# Mutating a minibinder against a CtsR family regulator

The target is a CtsR family transcriptional regulator from a Bacillota bacterium.

Target sequence: MGSLSDYIESYLKLLLDNGPHDCVEVQRRELAERFRCAPSQINYVLSTRFTVERGYVVETRRGGGGYIRIYRLDEEPETSGIHMVYESVGDAIDRKAAEDLVARLVDMGVLDERDAACVRAAVFDQEDTEAPELERIIRARVLRAILMLMLTQPPTA

Starting binder: DGELSEELEDYFQDIVRYFGAGESAADATIAAALFVLLERRFAKNDSDREALRRRLQEVLDNNPELARLYNRFESLDDDDDQ

The predicted pose of the binder on its target:
């Protein structure tokens, strides 16, 4: 009845529903084996069905182990706000937009001023280049890496 | 005992594997900032901080550019008194 993509999507959502903390971690190889499909079909499902707009963040770990972590964003304001900020960075970001984003993270309580100083140093300390397009891309890369670390923090006491 | 918790170990290895090689200037900058933030936000006690610094020092000893960036970023909360 449903497509292969529909079956993969339903399986992952079932795991999210039955697991703790709206998070599931699986190996890409195991999924491909279970559904007898190419890894590219798994990537297609992740990119089309588990998007930020649909309330998901997908993290993939590079290296020999290769795992997929799917985080379903609940409606808690802090998580939802970080998700919206992450979405706004894109592949490249202007200096003013990046400054506004860091300030918003401080206003939201995601960063304190000490951590914000570190983030700003990393984001803007590379502006000694003469390639403005490259600066925008590097700035976005730094922000996305930092935000991804924060979005994947597991709950603790 | 001085060992990293499983969670800290996973984050540390992710940073080392994906960014600590220093394949570009952006990678070293990202890794340095992430190590500073990892220590500040995820090391919950002095034992975790000490274990993390020991592991980090091995990486920094082998990568002078990363070490320079890390030390600069780590010291940034020390500006003029406001």
């Amino acid at each position: 009845m449903g497509s292969l993509s529909d079956y993969i999507e339903s399986y992952l959502k079932l795991l999210l529903d039955n697991g703790p903390h709206d998070c599931v971690e699986v190996q890409r190889r195991e999924l491909a084996e279970r559904f007898r499909c190419a890894p590219s079909q798994i990537n297609y499902v992740l990119s089309t069905r588990f998007t930020v707009e649909r309330g998901y963040v997908v993290e993939t770990r590079r290296g020999g182990g290769g795992y997929i972590r799917i985080y379903r964003l609940d409606e808690e304001p802090e998580t939802s706000g970080i998700h919206m900020v992450y979405e706004s960075v894109g592949d490249a970001i202007d200096r003013k937009a990046a400054e506004d984003l860091v300030a918003r993270l401080v206003d939201m309580g995601v960063l304190d001023e000490r951590d914000a100083a570190c983030v700003r140093a990393a984001v803007f300390d590379q502006e000694d280049t003469e390639a403005p397009e490259l600066e925008r891309i590097i700035r976005a890369r730094v922000l996305r890496a930092i935000l991804m670390l924060m979005l994947t923090q597991p709950p603790t006491a | 005992d001085g060992e990293l918790s499983e969670e800290l170990e996973d984050y540390f290895q992710d940073i080392v594997r994906y960014f600590g090689a220093g394949e570009s200037a952006a990678d070293a900058t990202i890794a340095a900032a992430l190590f500073v933030l990892l220590e500040r936000r995820f090391a919950k006690n002095d034992s975790d901080r000490e274990a993390l610094r020991r592991r980090l020092q091995e990486v920094l000893d082998n990568n002078p550019e990363l070490a320079r960036l890390y030390n600069r970023f780590e010291s940034l909360d020390d500006d003029d008194d406001q």

All structures and outcomes here come from computation, not from experiment.

## 1. Asp10 to Ala and Asp80 to Ala

The predicted consequence of mutating binder Asp10 and Asp80 to Ala is stronger binding. Neither aspartate has a steady contact. Ala10, in helix 1, grazes target Pro154 and Thr156, while Ala80, in the tail, stays free. Binder Asp14 gains a salt bridge to target Arg69, and binder Thr29 a hydrogen bond to target Asp125. These indirect changes may help, but neither mutation can be credited alone. This mutant becomes the best design so far.

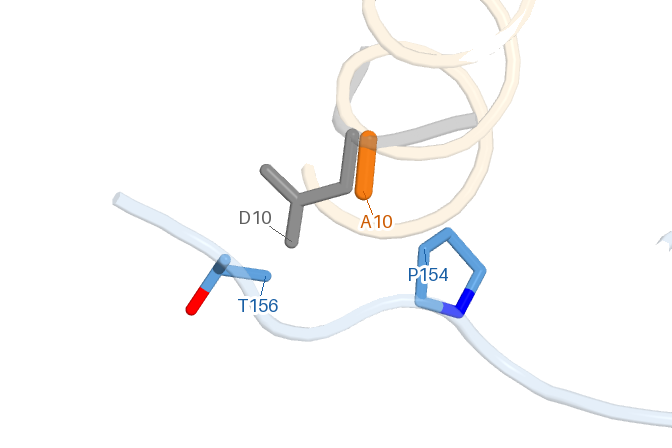
Asp10 to Ala near target Pro154 and Thr156, with the old binder laid onto the new pose, the old side chain gray, the new one orange and target residues blue. Each close-up shows one of several predicted models, with close polar atoms joined by dashes; a bond that most other predictions lack is treated as absent in the text.

## 2. Tyr11 to Ser and Arg41 to Tyr

For Tyr11 to Ser with Arg41 to Tyr, the computed verdict is a severely impaired binder. Tyr11, in helix 1, rests against target Leu149, Gln153 and Pro154 and hydrogen-bonds to the Thr152 backbone; little Ser only bonds to Gln153. In helix 2, Tyr41 keeps the arginine's hydrogen bond to the backbone of target Val110, but has no charge to pair with Asp115. Either loss could be costly.

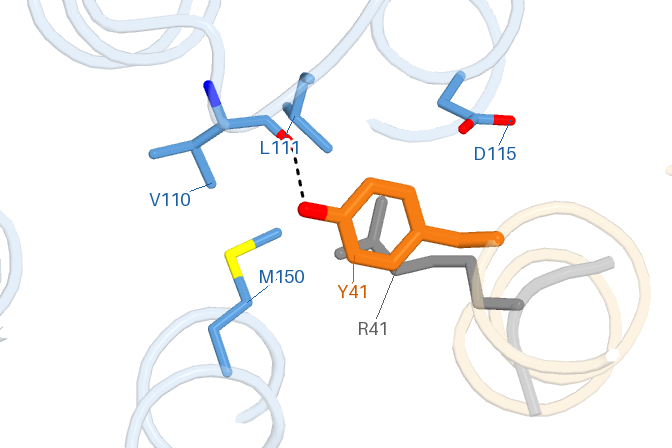
Arg41 to Tyr, with target Val110, Leu111, Asp115 and Met150.

## 3. Glu7 to Asn and Leu34 to Tyr

The expected effect of Glu7 to Asn and Leu34 to Tyr on affinity is detrimental. Glu7, in helix 1, only brushes target Gln153, whereas Asn7 lies against target His21. Leu34, in helix 2, meets target Ile146 and Leu149, and Tyr retains only Leu149. The binder shifts and its Asp14 loses the salt bridge to target Arg69, perhaps because the ring fits poorly.

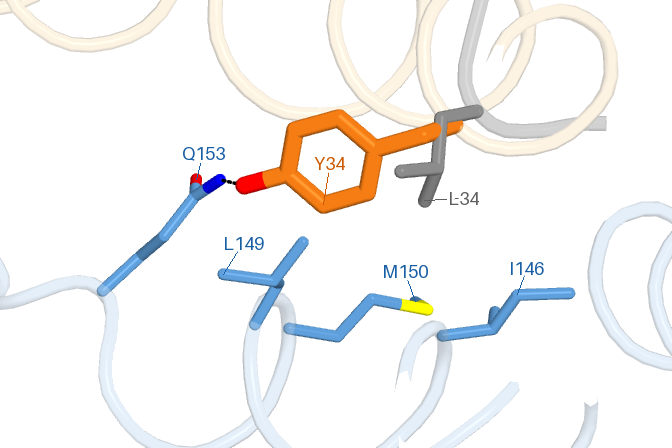
Leu34 to Tyr, with target Ile146, Leu149, Met150 and Gln153.

## 4. Glu23 to Val and Arg40 to His

Against the best design so far, Glu23 to Val with Arg40 to His is predicted to lose on binding. Loop residue Glu23 gives up only faint contact with target Arg62, Gly63 and Gly64. Arg40, in helix 2, forms a salt bridge with target Asp115 and hydrogen-bonds to the backbone of target Arg114, despite their like charges. Shorter, mostly neutral His still leans on Arg114, but misses its backbone and offers Asp115 just a hydrogen bond, a plausible source of the decline.

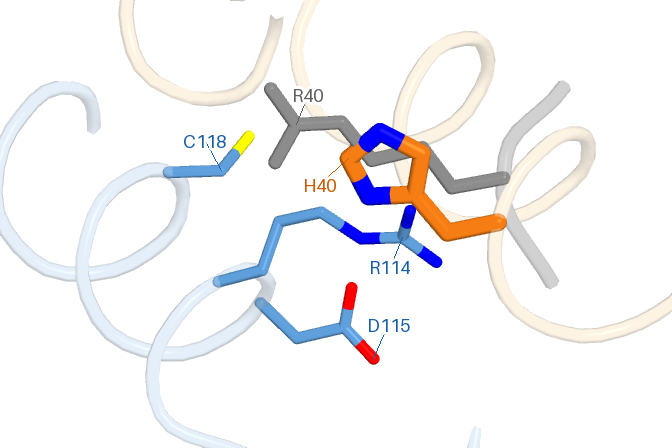
Arg40 to His, with target Arg114, Asp115 and Cys118.

## 5. Arg40 to Asn and Glu74 to Pro

With Arg40 to Asn and Glu74 to Pro, predicted binding is far worse. No reliable complex emerges, so the new contacts are unknown. Asn cannot reproduce the salt bridge to target Asp115. Glu74 only skims target Arg114, but it sits in helix 4, which proline could distort.

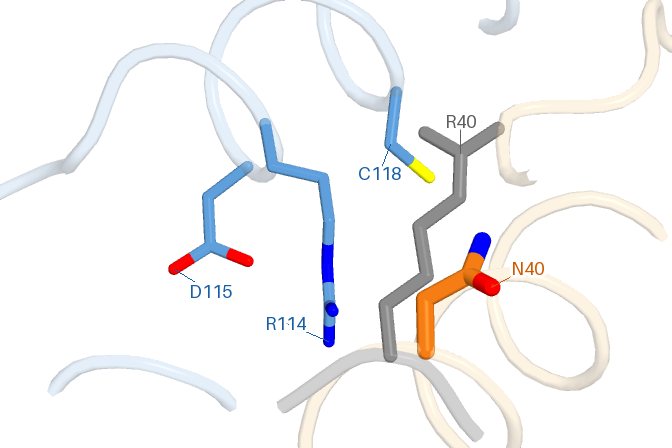
Arg40 to Asn, with target Arg114, Asp115 and Cys118.

## 6. Tyr11 to Glu and Ile30 to Trp

The mutations are Tyr11 to Glu and Ile30 to Trp, and modelled binding is greatly weakened. Glu11 hardly reaches target Leu149 and Thr152, giving up the tyrosine's packing and hydrogen bond. Trp30, in helix 2, meets the same target residues as Ile: Arg141, Val142 and Ala145. However, binder Leu34 comes off target Leu149, so crowding by Trp may compound the loss of Tyr11.

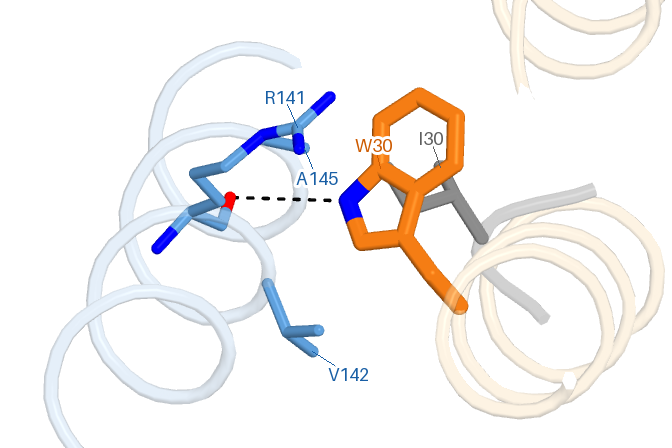
Ile30 to Trp, with target Arg141, Val142 and Ala145.

## 7. Ser24 to Pro and Ala26 to Arg

Ser24 to Pro with Ala26 to Arg is predicted to weaken binding sharply. Loop position 24 grazes target Arg141 before and after. Ala26, early in helix 2, makes only light contact, while Arg26 adds a salt bridge to target Glu135, a hydrogen bond to the Gln126 backbone and packing against Ile138. Binder Thr29 loses its bond to target Asp125, but the contacts do not explain so large a drop.

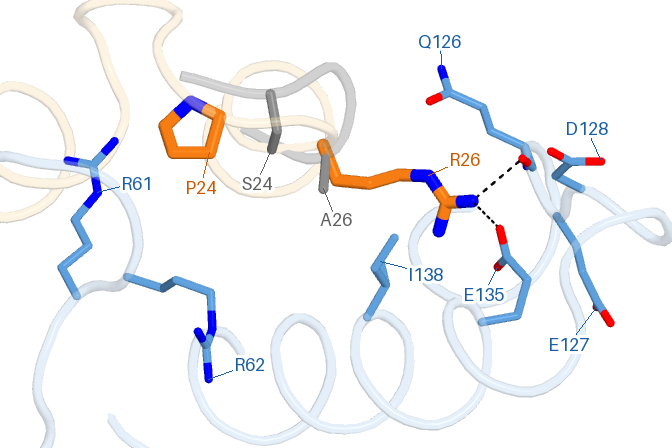
Ala26 to Arg and Ser24 to Pro, with target residues including Gln126, Glu135 and Ile138.

## 8. Ala25 to Leu and Phe73 to Trp

The verdict on Ala25 to Leu with Phe73 to Trp is a much poorer binder in the prediction. The mutant cannot be placed on the target with confidence. Ala25, in helix 2, lies just within reach of target Gln126, and Phe73, in helix 4, covers target Ala121 and Ala122. Both replacements are larger, and either may lack room.

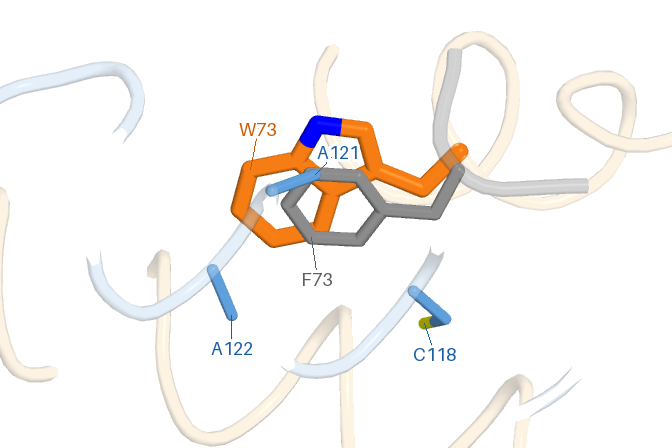
Phe73 to Trp, with target Cys118, Ala121 and Ala122.

## 9. Leu34 to Phe

The computed effect of Leu34 to Phe on affinity is unfavorable. Like Tyr, Phe keeps target Leu149 and loses Ile146, and binder Thr29 again lets go of target Asp125. This lone mutation suggests that a rigid aromatic ring suits the site poorly, even though its neighbors are hydrophobic.

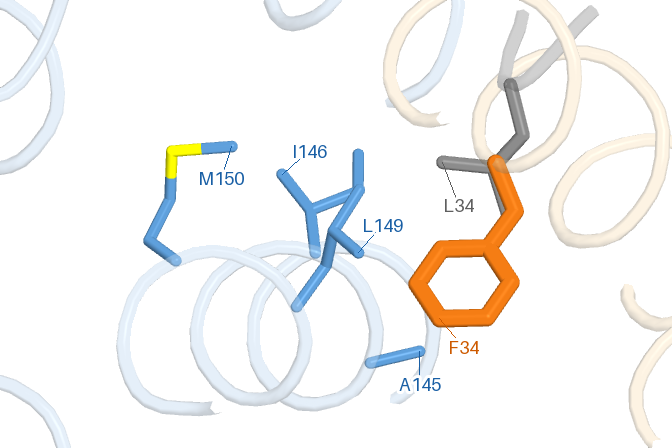
Leu34 to Phe, with target Ala145, Ile146, Leu149 and Met150.

## 10. Thr29 to Arg and Leu34 to Lys

Thr29 to Arg with Leu34 to Lys is expected to beat the best design so far on binding. In helix 2, Thr29 touches target Ala122 and hydrogen-bonds to Asp125; Arg29 lies along Asp125 and bonds to its backbone. Lys34 lies against target Ala145 and Leu149 and hydrogen-bonds to the Ala145 backbone. It too gives up Ile146, so that loss alone probably does not explain the aromatic mutants. Long, flexible side chains may suit both sites by combining packing with a polar tip. Both mutations are carried forward.

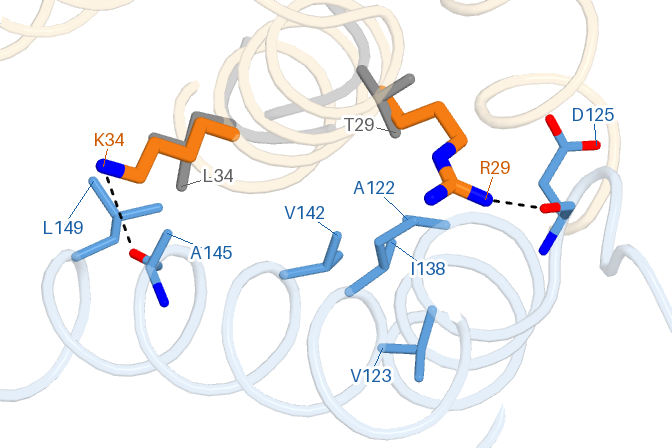
Thr29 to Arg and Leu34 to Lys, with target residues including Asp125, Ala145 and Leu149.

## 11. Asp27 to Gln

For Asp27 to Gln, the prediction is no real difference in binding. Asp27, in helix 2, forms salt bridges with target Arg61 and Arg141, while Gln has no lasting contact. These charge pairs seem to add little, perhaps because water competes for them. Asp27 stays.

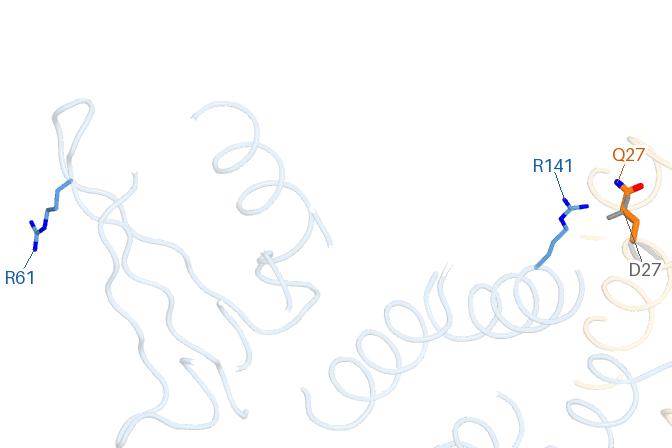
Asp27 to Gln, with target Arg61 and Arg141.

## 12. Phe42 to Ala and Arg72 to Lys

Mutating Phe42 to Ala and Arg72 to Lys weakens modelled binding relative to the best design so far. Lys72, in helix 4, preserves the salt bridge to target Asp125. Ala42, in helix 2, loses the ring's contact with target Leu149, and binder Tyr11 leaves that leucine too. Lost hydrophobic cover is the likelier cause, though the mutations are not tested separately.

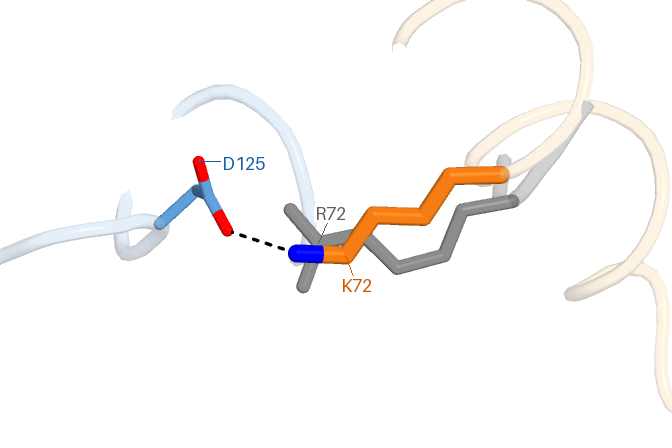
Arg72 to Lys, with target Asp125.

## 13. Ala10 to Ile and Ala21 to Thr

The expected consequence of Ala10 to Ile and Ala21 to Thr, both in helix 1, is roughly preserved binding. Position 10 trades target Thr156 for His21, and position 21 loses a faint touch on target Arg61. Binder Tyr11 moves from target Leu149 and Gln153 onto Thr152. Gains and losses appear to cancel, and neither mutation is kept.

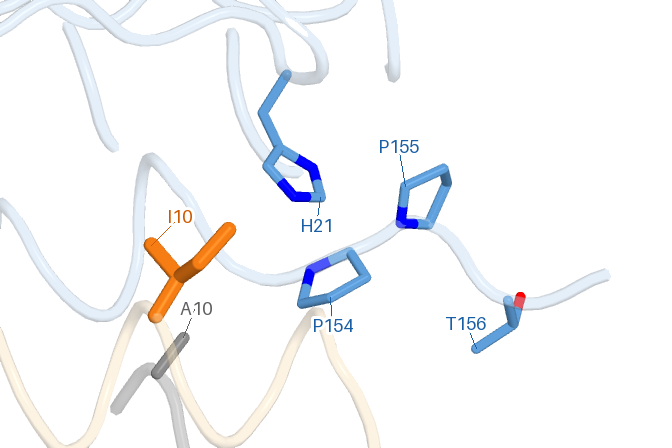
Ala10 to Ile, with target His21, Pro154, Pro155 and Thr156.

## 14. Gly22 to Leu and Arg41 to Tyr

Gly22 to Leu with Arg41 to Tyr gives a badly impaired binder in the prediction. No dependable bound structure is found. Tyr41 again removes the charge facing target Asp115. Gly22, in a loop near target Arg61, may also need a backbone shape that Leu resists.

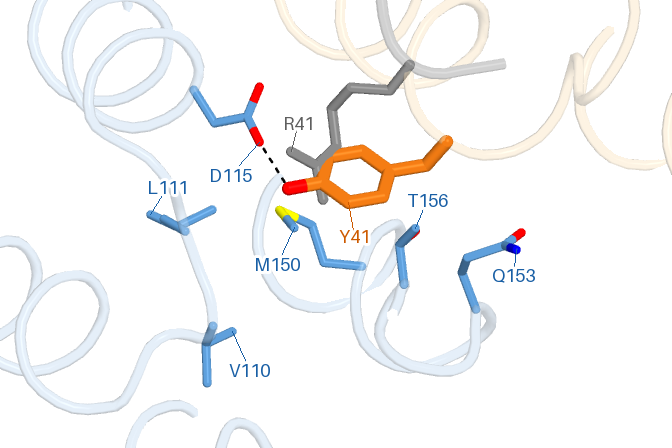
Arg41 to Tyr, with target residues including Val110, Asp115 and Gln153.

## 15. Tyr18 to Asp

The predicted effect of Tyr18 to Asp on affinity is beneficial. Tyr18, in helix 1, packs against and hydrogen-bonds to target Arg61, whereas Asp18 has no steady partner. Meanwhile, binder Arg41 gains packing and hydrogen bonds with target Gln153, as binder Tyr11 withdraws from it. The benefit may therefore be indirect, with removal of the ring letting the interface resettle. This mutant becomes the best design so far.

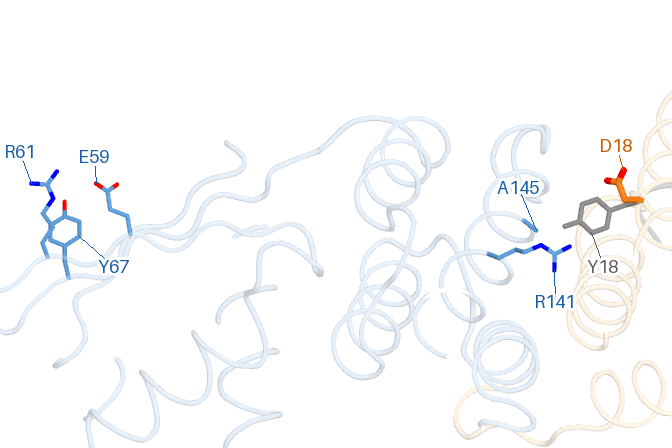
Tyr18 to Asp, with target Glu59, Arg61, Tyr67, Arg141 and Ala145.

## 16. Lys34 to Leu and Arg72 to Ala

Against the best design so far, Lys34 to Leu with Arg72 to Ala is predicted to bind less well. Leu34 regains target Ile146 while keeping the lysine's contacts with Ala145 and Leu149. Ala72 loses the salt bridge to target Asp125, and binder Arg29 leaves that aspartate as well. This suggests that Asp125 matters more than the extra packing, although neither mutation is isolated.

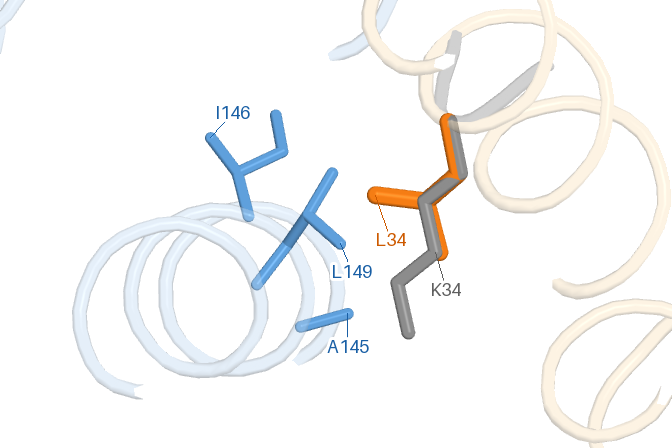
Lys34 to Leu near target Ala145, Ile146 and Leu149, with the old binder laid onto the new pose.

## The final design

Mutant 15 is the best overall, carrying Asp10 to Ala, Tyr18 to Asp, Thr29 to Arg, Leu34 to Lys and Asp80 to Ala. It has a confidently modelled interface and is predicted to bind far better than the starting design.

Final binder: DGELSEELEAYFQDIVRDFGAGESAADARIAAAKFVLLERRFAKNDSDREALRRRLQEVLDNNPELARLYNRFESLDDDADQ

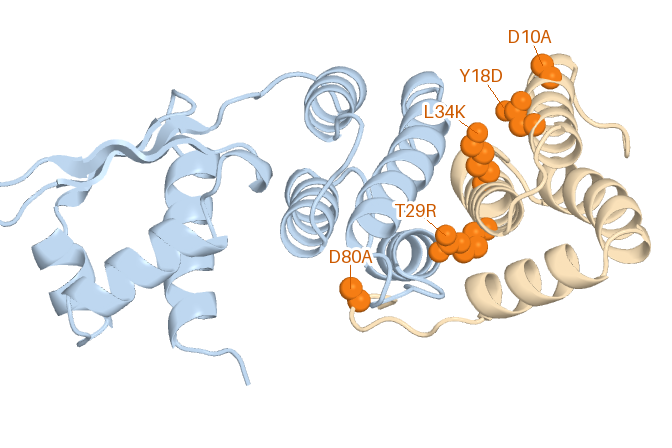
The final complex, with the target pale blue, the binder pale orange and side chains that differ from the start as orange spheres.

## What this target wants

The predictions favor positive charge opposite the target's aspartates: binder Arg40 and Arg41 at Asp115, and Arg72 at Asp125, with Arg29 holding the backbone nearby. They also favor aromatic Tyr11 and Phe42 over target Leu149, Ile30 against target Val142 and Ala145, and Phe73 on target Ala121 and Ala122. Binder position 34 does best with flexible Lys, at least alongside Arg29, and position 18 prefers Asp to Tyr. The salt bridges of binder Asp27 appear dispensable.

The predictions disfavor a ring at binder position 34, and mutants that remove the charge at 40, 41 or 72 or the rings at 11 or 42. Trp at 30 or 73, proline at 24 or 74, and larger residues at 22, 25 or 26 also appear only in poorer mutants. Apart from Phe34, these warnings rest on paired mutations, so the individual culprits remain uncertain.